# A nanobody against ribonuclease P protein

The target is the protein component of ribonuclease P from Flavobacteriales.

Target sequence: MDRTYNKHEKLKSQKLIEKLFTEGKSVSAYPLRLVFMETTFDDNVPIKTGVSASKRHFKKAVDRNRIKRLMREAYRLNKTIYFNNITTSYALMILYIGNSKPTYQQTEQSMNKLFKKFTNATSKETNNEKTT

Starting nanobody (VHH), numbered sequentially along the chain: EVQLVESGGGLVQPGGSLRLSCAASDYTSELDNMGWYRQAPGKGREFVAAINKDGWEAYADSVKGRFTISRDNSKNTVYLQMNSLRAEDTAVYYCAAREETGPRLAYWGQGTQVTVSS

Predicted starting complex, target first:
């Protein structure tokens, strides 16, 4: 479904999450941070993604859940643009690191900047290496 | 070079609780990830829990609901509250930390023994 964030695309594996903590690289576009790691998945899904909002800045669960919904929606609606040139598989965790409640538009704008930085950080896998 | 000092290990009966602490010093940049691993005799080192500077927490499935990681960024200290301890939790518990700009798994403590025995 074009509006779904399928369960196969969700990052839930303890081993993958541990590897993100130990091996992950990061880029930031305030108020978002992306932790990412190139890996392979048994189910051949190219990307698995999780979202998180910290209790440190948002004590109420309703606020954290709203922020996570905004991040998931921005990601889901734009993910085909984010990964159209990718040639390998990634595990991703998107963190909300800001201290104020965002709008959807702010979340989407920051998400787009975040994934431009991701593309730059993984640039050695561009189509230029495939046209020789 | 980052130094990590664990404390709080000991002998406890099944169903009991312990609180581990790990204090970091001599870091040159902000510590990002801090966490706990454990190693039982004759087994490999296994992940227990981690928390990053932004408050993102992760747990091994075997400890979810029983262990809680927390962190005081002002002191660069991480804590592990271990409740409902079982014999299979017996291990040396190691603190680990990673600087924001440093190598992946850069620094380890010397370990603290946790023994769960009747």
């Amino acid at each position: 479904m074009d509006r779904t964030y399928n369960k196969h695309e969700k990052l839930k594996s303890q081993k993958l999450i541990e590897k993100l903590f130990t091996e992950g690289k990061s880029v930031s576009a305030y108020p978002l941070r992306l932790v990412f790691m190139e890996t392979t998945f048994d189910d051949n899904v190219p990307i698995k993604t999780g979202v998180s909002a910290s209790k440190r800045h948002f004590k109420k669960a309703v606020d954290r859940n709203r922020i996570k919904r905004l991040m998931r929606e921005a990601y889901r609606l734009n993910k085909t643009i984010y990964f159209n040139n990718i040639t390998t598989s990634y595990a991703l965790m998107i963190l909300y690191i800001g201290n104020s409640k965002p709008t959807y538009q702010q979340t989407e704008q920051s998400m787009n900047k975040l994934f431009k930085k991701f593309t730059n950080a993984t640039s050695k896998e561009t189509n230029n290496e495939k046209t020789t | 070079e980052v130094q990590l000092v664990e404390s709080g290990g000991g002998l406890v009966q099944p169903g009991g609780s312990l609180r581990l602490s790990c204090a970091a010093s001599d870091y040159t940049s902000e510590l990002d990830n801090m966490g706990w691993y454990r190693q039982a005799p004759g087994k490999g080192r296994e992940f227990v829990a981690a928390i990053n500077k932004d408050g993102w927490e992760a747990y091994a499935d075997s400890v979810k609901g029983r262990f809680t990681i927390s962190r005081d960024n002002s002191k660069n200290t991480v804590y592990l509250q271990m409740n409902s301890l079982r014999a299979e939790d017996t291990a040396v518990y190691y603190c680990a930390a990673r600087e924001e700009t440093g190598p992946r798994l850069a620094y380890w403590g010397q370990g603290t023994q946790v023994t769960v025995s009747s």

All structures and outcomes here are computed predictions, unverified by measurement.

## Polar contacts with target Arg33 and residues 21–24

Trial 1 makes the binder edits Asp32→Thr and Arg104→Ser. In the parent, the best design so far, Asp32 forms a salt bridge with target Arg33, and Arg104 forms one with target Glu23. The binder bearing these edits is predicted to engage the target far less tightly than the parent does. It has no reliable bound pose, probably because short, neutral side chains cannot replace the charge pairs, though either edit could dominate.

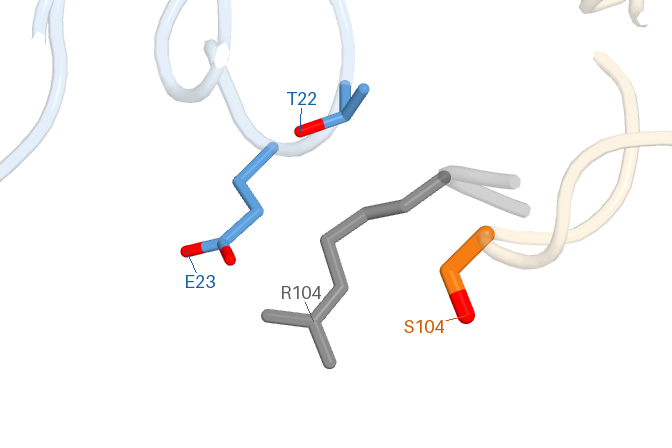
Arg104→Ser near target Thr22 and Glu23, overlaid on the parent's pose, with the old side chain gray, the new one orange and the target blue. These views use one predicted model apiece and draw its polar contacts as dashes; the text goes by what most predictions agree on, which may be fewer bonds.

Trial 2 pairs Asn52→Asp with Arg98→Ser. Binder Asn52 grazes target Phe21, Arg33 and Leu95, while Arg98 hydrogen-bonds to the backbone of target Phe21 and Gly24. For this variant, we'd expect binding to be much weaker than the parent's. No clear pose emerges. Serine is probably too short to reach that backbone, and aspartate may bring a charge too near nonpolar residues.

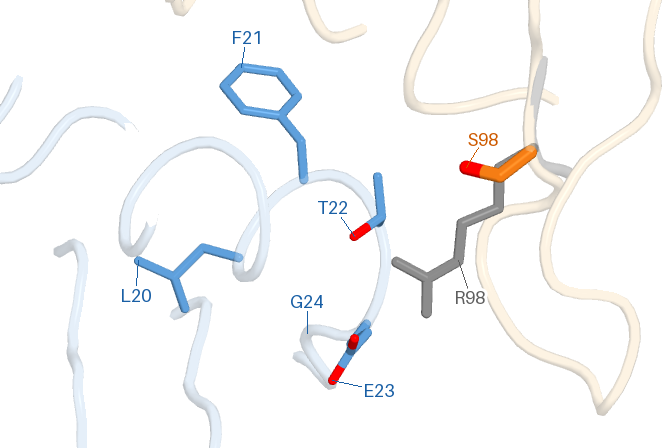
Arg98→Ser, overlaid on the parent's pose, beside target Leu20 through Gly24.

## CDR2 and its neighbouring loops

Trial 3 makes Trp56→Phe and Ala58→Leu. Binder Trp56 rests against target Ile17, Leu20, Phe21, Val35, Met93 and Leu95, and Ala58 touches only Phe21. Swapping in these edits should leave the nanobody a stronger binder of the target, and both carry forward.

Phe56 keeps target Phe21 and Leu95 and now meets Ser52, Ala53, Ser54, Tyr96 and Ile97. Leu58 spreads across the target helix at Ile17, Glu18 and Phe21. The two may share the nonpolar surface better, enough to outweigh backbone hydrogen bonds lost at binder Lys53 and Asp54.

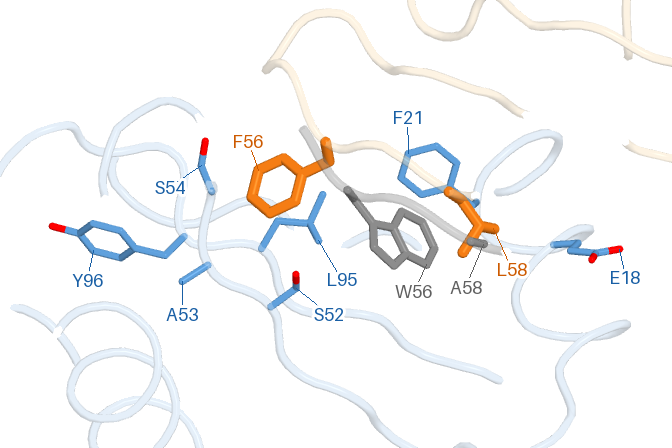
Trp56→Phe and Ala58→Leu among target Glu18, Phe21, Ser52–Ser54, Leu95 and Tyr96.

In trial 4, consider Glu100→Asp and Thr101→Gly, at two CDR3 residues with no lasting target contact. Relative to the parent, predicted affinity is essentially unchanged, so the parent stays. Asp100 only brushes target Arg33 and Gly101 makes no steady contact, so there is probably little to gain or lose.

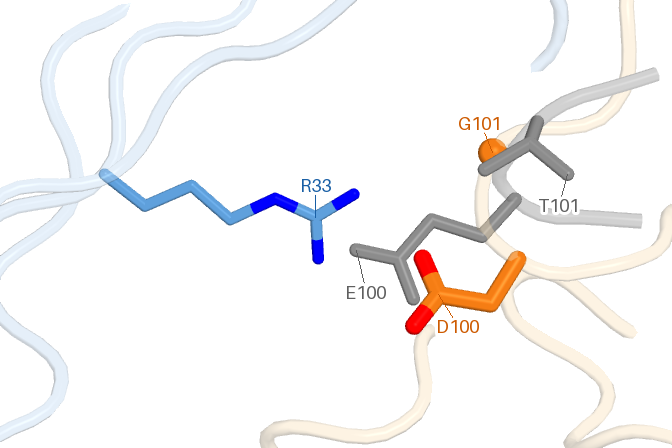
Glu100→Asp and Thr101→Gly with target Arg33.

Trial 5 combines Ala50→Leu, Leu58→Asn and Tyr59→Gln. Binder Ala50 touches target Phe21, Leu58 covers Ile17, Glu18 and Phe21, and Tyr59 makes a backbone hydrogen bond with target Gln14. This binder is modelled to engage the target far less tightly than the parent does, without a dependable pose. Leu50 may crowd target Phe21, and polar Asn58 may suit the greasy helix face poorly, but the effects cannot be separated.

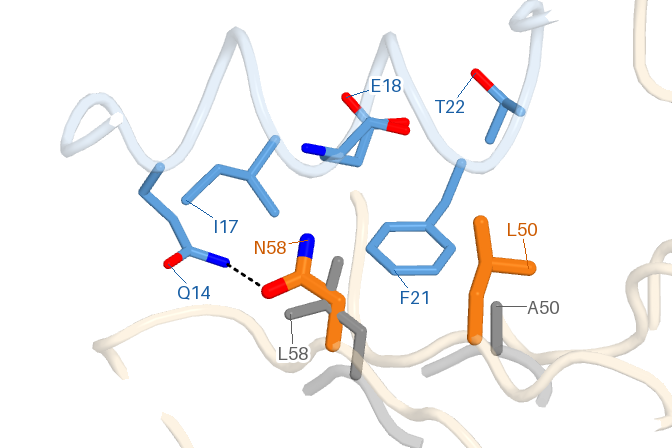
Leu58→Asn and Ala50→Leu beside target Gln14, Ile17, Glu18, Phe21 and Thr22.

Trial 6 makes Asp54→Ile and Phe56→Asn. Binder Asp54 pairs with target Arg33, makes a backbone hydrogen bond with target Arg56 and touches Ile97. Phe56 lies amid target Phe21, Ser52–Ser54 and Leu95–Ile97. We'd expect much weaker binding than the parent's. The variant finds no convincing pose. Replacing a well-surrounded ring with a small amide is a likely cause, though Ile54 may contribute.

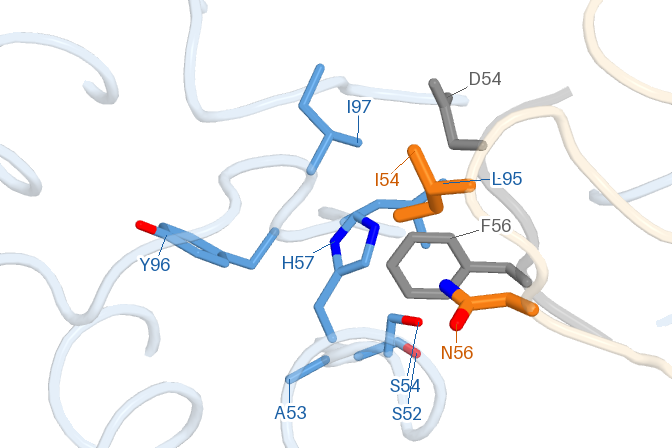
Phe56→Asn and Asp54→Ile near target Ser52–Ser54, His57 and Leu95–Ile97.

Trial 7 makes Asp54→Tyr, Tyr59→Lys and Leu105→Ser. Binder Asp54 contacts target Arg33, Arg56 and Ile97, Tyr59 bonds through its backbone to target Gln14, and Leu105 leans on target Glu23. Swapping in all three is predicted to give a stronger binder, which becomes the parent.

Tyr54 lies against target Arg33 and Ile97, Lys59 keeps the backbone bond, and Ser105 loses steady contact. Binder Glu100 now forms a salt bridge with target Arg33, and Arg98 bonds to the backbone of target Thr22. Aromatic rings sit well against arginine, so Arg33 may gain a ring while still having acidic partners, although no single edit can be credited.

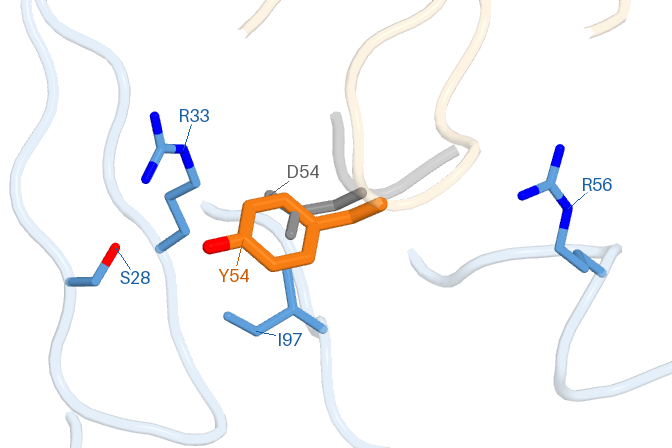
Asp54→Tyr with target Ser28, Arg33, Arg56 and Ile97.

## The target helix and the residues flanking it

In trial 8, consider Arg98→Lys and Glu99→Tyr. Binder Arg98 touches target Thr22 and Glu23 and bonds to the Thr22 backbone, while Glu99 has no steady partner. Relative to the parent, computed affinity is sharply lowered.

Lys98 touches target Glu23 and bonds to the Gly24 backbone, and Tyr99 finds no partner. Binder Asn33 also leaves target Thr22 for the Phe21 backbone. This shared retreat from Thr22 may matter more than lysine itself.

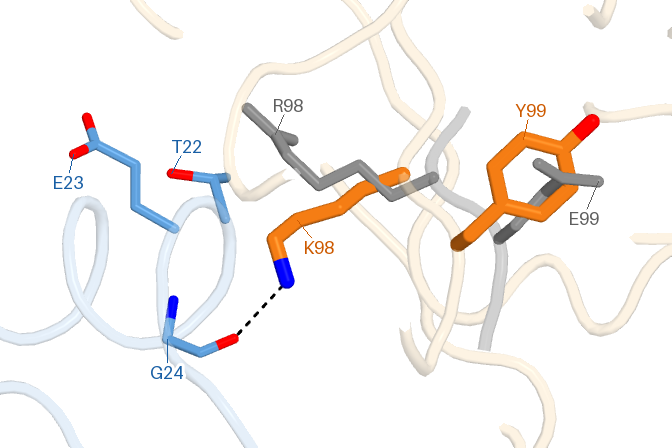
Arg98→Lys and Glu99→Tyr near target Thr22, Glu23 and Gly24.

Trial 9 pairs Asn33→Thr with Tyr54→Asp. Binder Asn33 touches target Thr22 and bonds to its backbone, and Tyr54 covers target Arg33 and Ile97. The binder bearing these edits should engage the target less tightly than the parent does.

Thr33 touches target Phe21 and Thr22, bonding to the Phe21 backbone. Asp54 regains its salt bridge with target Arg33, but binder Glu100 loses its own. The variant seems to trade one charge pair for another while giving up the ring.

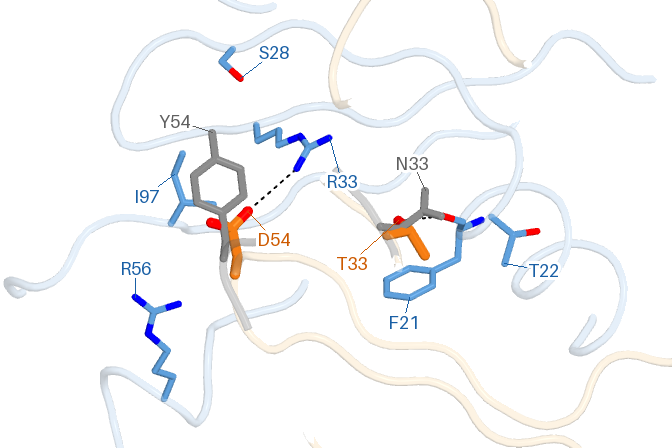
Tyr54→Asp and Asn33→Thr with target Phe21, Thr22, Ser28, Arg33, Arg56 and Ile97.

Trial 10 makes Leu58→Val and Lys59→Tyr. Binder Leu58 spans target Ile17, Glu18 and Phe21, and Lys59 has the backbone bond to target Gln14. We'd expect binding on par with the parent's, and the edits are not kept.

Val58 loses target Ile17 but holds the other two, Tyr59 preserves the backbone bond, and binder Lys64 adds a hydrogen bond to Gln14. A smaller branched side chain seems tolerable at 58.

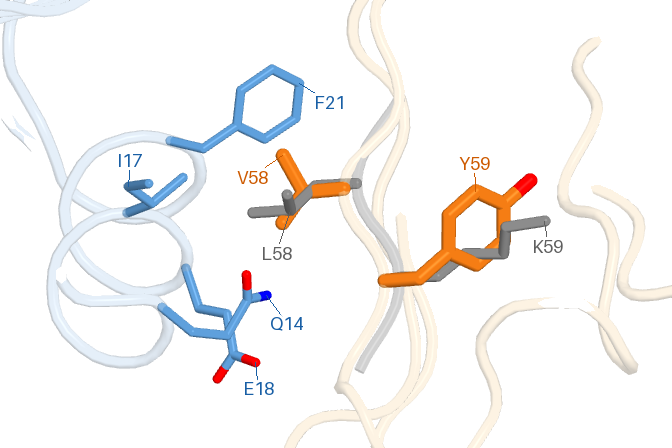
Leu58→Val and Lys59→Tyr beside target Gln14, Ile17, Glu18 and Phe21.

Trial 11 makes Asp32→Arg and Asn52→His. Binder Asp32 pairs with target Arg33, and Asn52 now nestles against target Phe21. Swapping these in is predicted to leave a far weaker binder, with no trustworthy pose. Arg32 would put like charges together where opposites had paired, and the bulkier histidine may crowd Phe21.

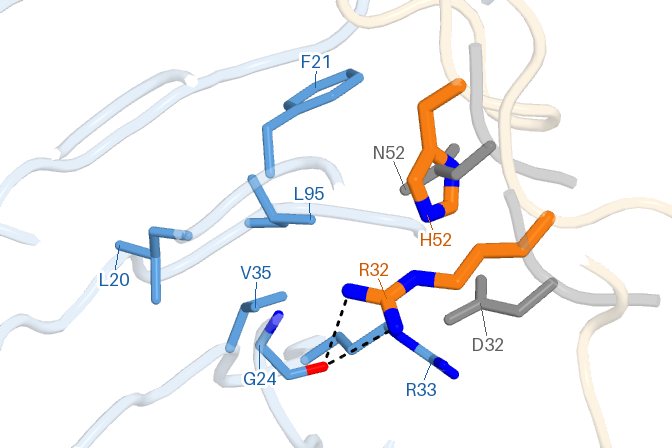
Asp32→Arg and Asn52→His near target Leu20, Phe21, Gly24, Arg33, Val35 and Leu95.

In trial 12, consider Asn33→Leu and Phe56→Met. Binder Asn33 holds target Thr22, and Phe56 reaches from target Phe21 to Ile97. Predicted affinity falls far below the parent's.

Leu33 touches target Phe21 and Thr22 without a hydrogen bond. Met56 loses target Phe21 and Ile97, and binder Asn52 also leaves Phe21. Flexible methionine probably fills this site less well than a flat ring, though leucine's size may also disturb the fit.

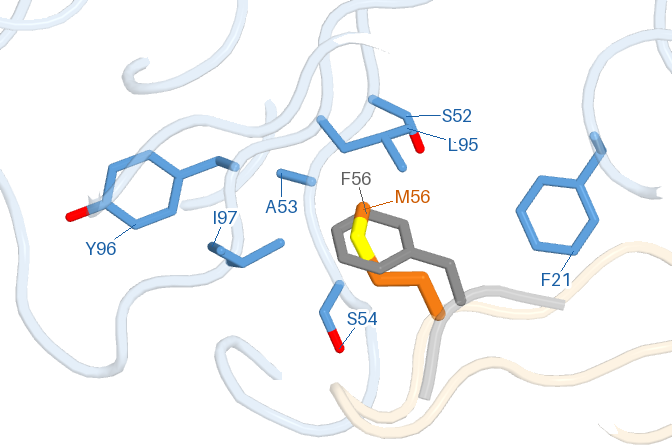
Phe56→Met among target Phe21, Ser52–Ser54 and Leu95–Ile97.

Trial 13 combines Ser29→Arg, Arg98→Lys and Pro103→Thr. Of these binder residues, only Arg98 has steady contacts, with target Thr22 and Glu23. The variant is modelled to engage the target far less tightly than the parent does.

Lys98 bonds to the target Glu23 backbone, while Arg29 and Thr103 make no lasting contact. As in trial 8, binder positions 33 and 98 both let go of target Thr22, a plausible cause. Losing proline may also loosen CDR3.

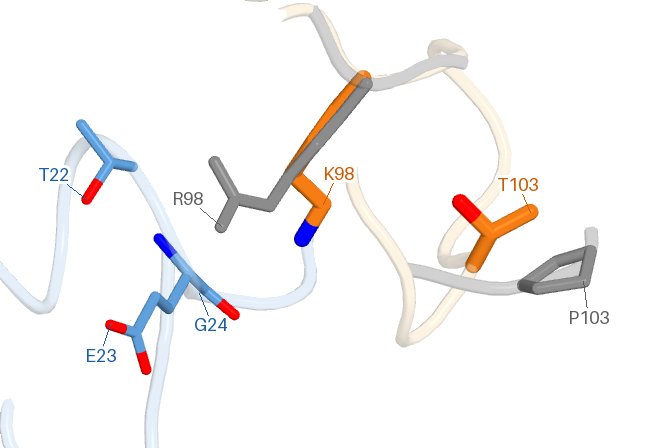
Arg98→Lys and Pro103→Thr near target Thr22, Glu23 and Gly24.

## Contacts around target Phe21, Thr22 and Arg33

Trial 14 pairs Asn33→Val with Lys59→Tyr. Binder Asn33 touches target Thr22 and bonds to its backbone, and Lys59 bonds through its own backbone to target Gln14. We'd expect stronger binding than the parent's, and both edits carry forward.

Val33 sits against target Phe21 and Thr22, while Tyr59 keeps the same bond. Since Tyr59 also appeared in the neutral trial 10, valine is the likelier contributor, though it is not isolated. A compact nonpolar contact may be worth more here than a hydrogen bond.

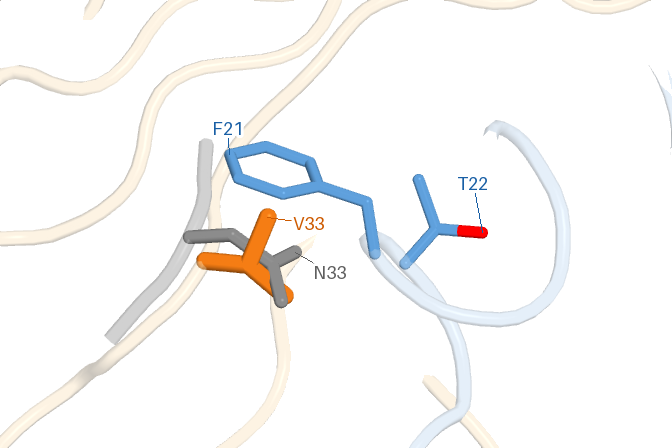
Asn33→Val against target Phe21 and Thr22.

Trial 15 makes Val33→Thr and Tyr54→Asp. Binder Val33 touches target Phe21 and Thr22, and Tyr54 touches target Arg33 and Ile97. Swapping in this pair should leave a weaker binder.

Thr33 keeps valine's contacts and bonds to the target Phe21 backbone. Asp54 again pairs with target Arg33 as binder Glu100 lets go. The added polar bonds apparently do not repay the lost ring and nonpolar surface.

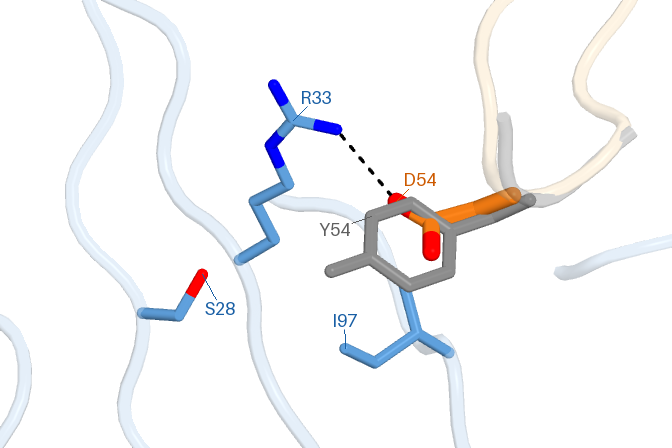
Tyr54→Asp with target Ser28, Arg33 and Ile97.

In trial 16, consider Tyr54→Asp and Leu58→Ala. Binder Tyr54 covers target Arg33 and Ile97, and Leu58 covers target Ile17, Glu18 and Phe21. Relative to the parent, predicted affinity is greatly lowered.

Asp54 once more replaces binder Glu100 at target Arg33. Ala58 reaches only Phe21, and binder Tyr59 loses its bond to target Gln14. The drop exceeds that in trial 15, suggesting that alanine is too small to hold the helix.

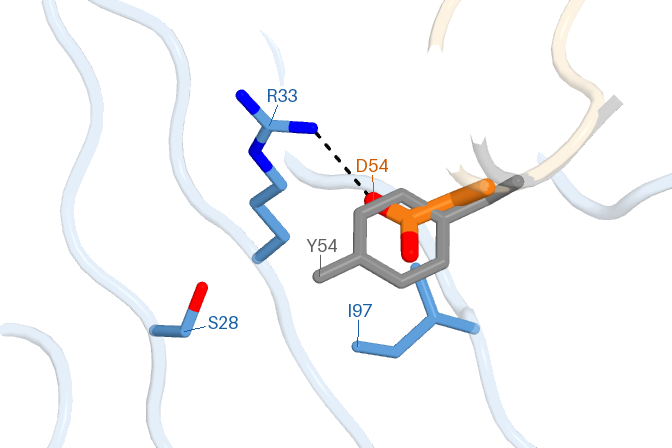
Tyr54→Asp beside target Ser28, Arg33 and Ile97.

Trial 17 makes Ser29→Arg and Arg98→Lys. Binder Ser29 has no steady contact, while Arg98 bonds to the target Thr22 backbone and touches Glu23. This binder is predicted to engage the target about as tightly as the parent does, so the parent stays.

Arg29 finds no partner, and Lys98 keeps only the Glu23 contact. Lysine is therefore not always costly. Binder Val33 may hold Thr22 more steadily than Asn33 did, or Tyr99 and Thr103 may explain the earlier losses.

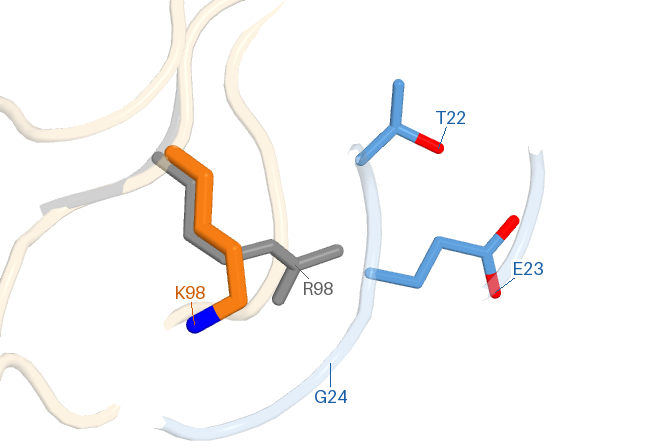
Arg98→Lys near target Thr22, Glu23 and Gly24.

## What this target wants

The best design comes from trial 14 and carries Asn33→Val, Asp54→Tyr, Trp56→Phe, Ala58→Leu and Leu105→Ser. It is predicted to bind far more strongly than the starting nanobody, with a confidently modelled interface.

Final sequence: EVQLVESGGGLVQPGGSLRLSCAASDYTSELDVMGWYRQAPGKGREFVAAINKYGFELYADSVKGRFTISRDNSKNTVYLQMNSLRAEDTAVYYCAAREETGPRSAYWGQGTQVTVSS

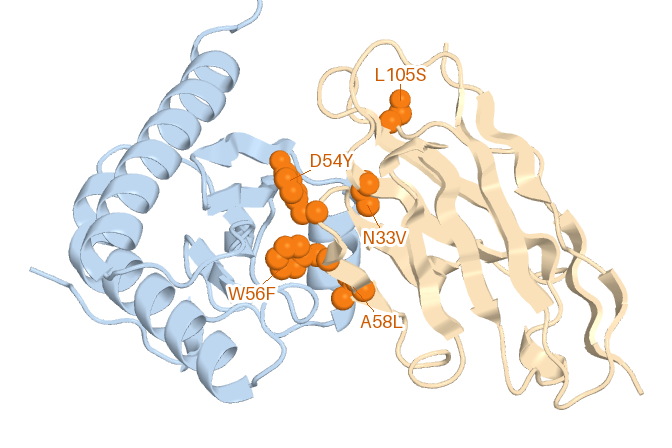
The final complex, with the target pale blue, the binder pale orange and the side chains that differ from the start as orange spheres.

The predictions favor a close, mostly nonpolar fit around target Phe21. On the binder, that means valine at 33, phenylalanine at 56 and leucine or valine at 58, with small Ala50 and Asn52 retained. At target Arg33, they favor tyrosine at binder position 54, supported by acidic Asp32 and Glu100. Binder Arg98 bonds to the target Thr22 backbone, though lysine appears tolerable alongside Val33. Position 59 meets target Gln14 through its backbone and accepts tyrosine or lysine.

Because edits came in groups, the cautions are inferences. The predictions disfavor removing or reversing the charge at binder position 32, enlarging 50 or 52, losing the ring at 54 or 56, putting alanine or asparagine at 58, and shortening 98 to serine.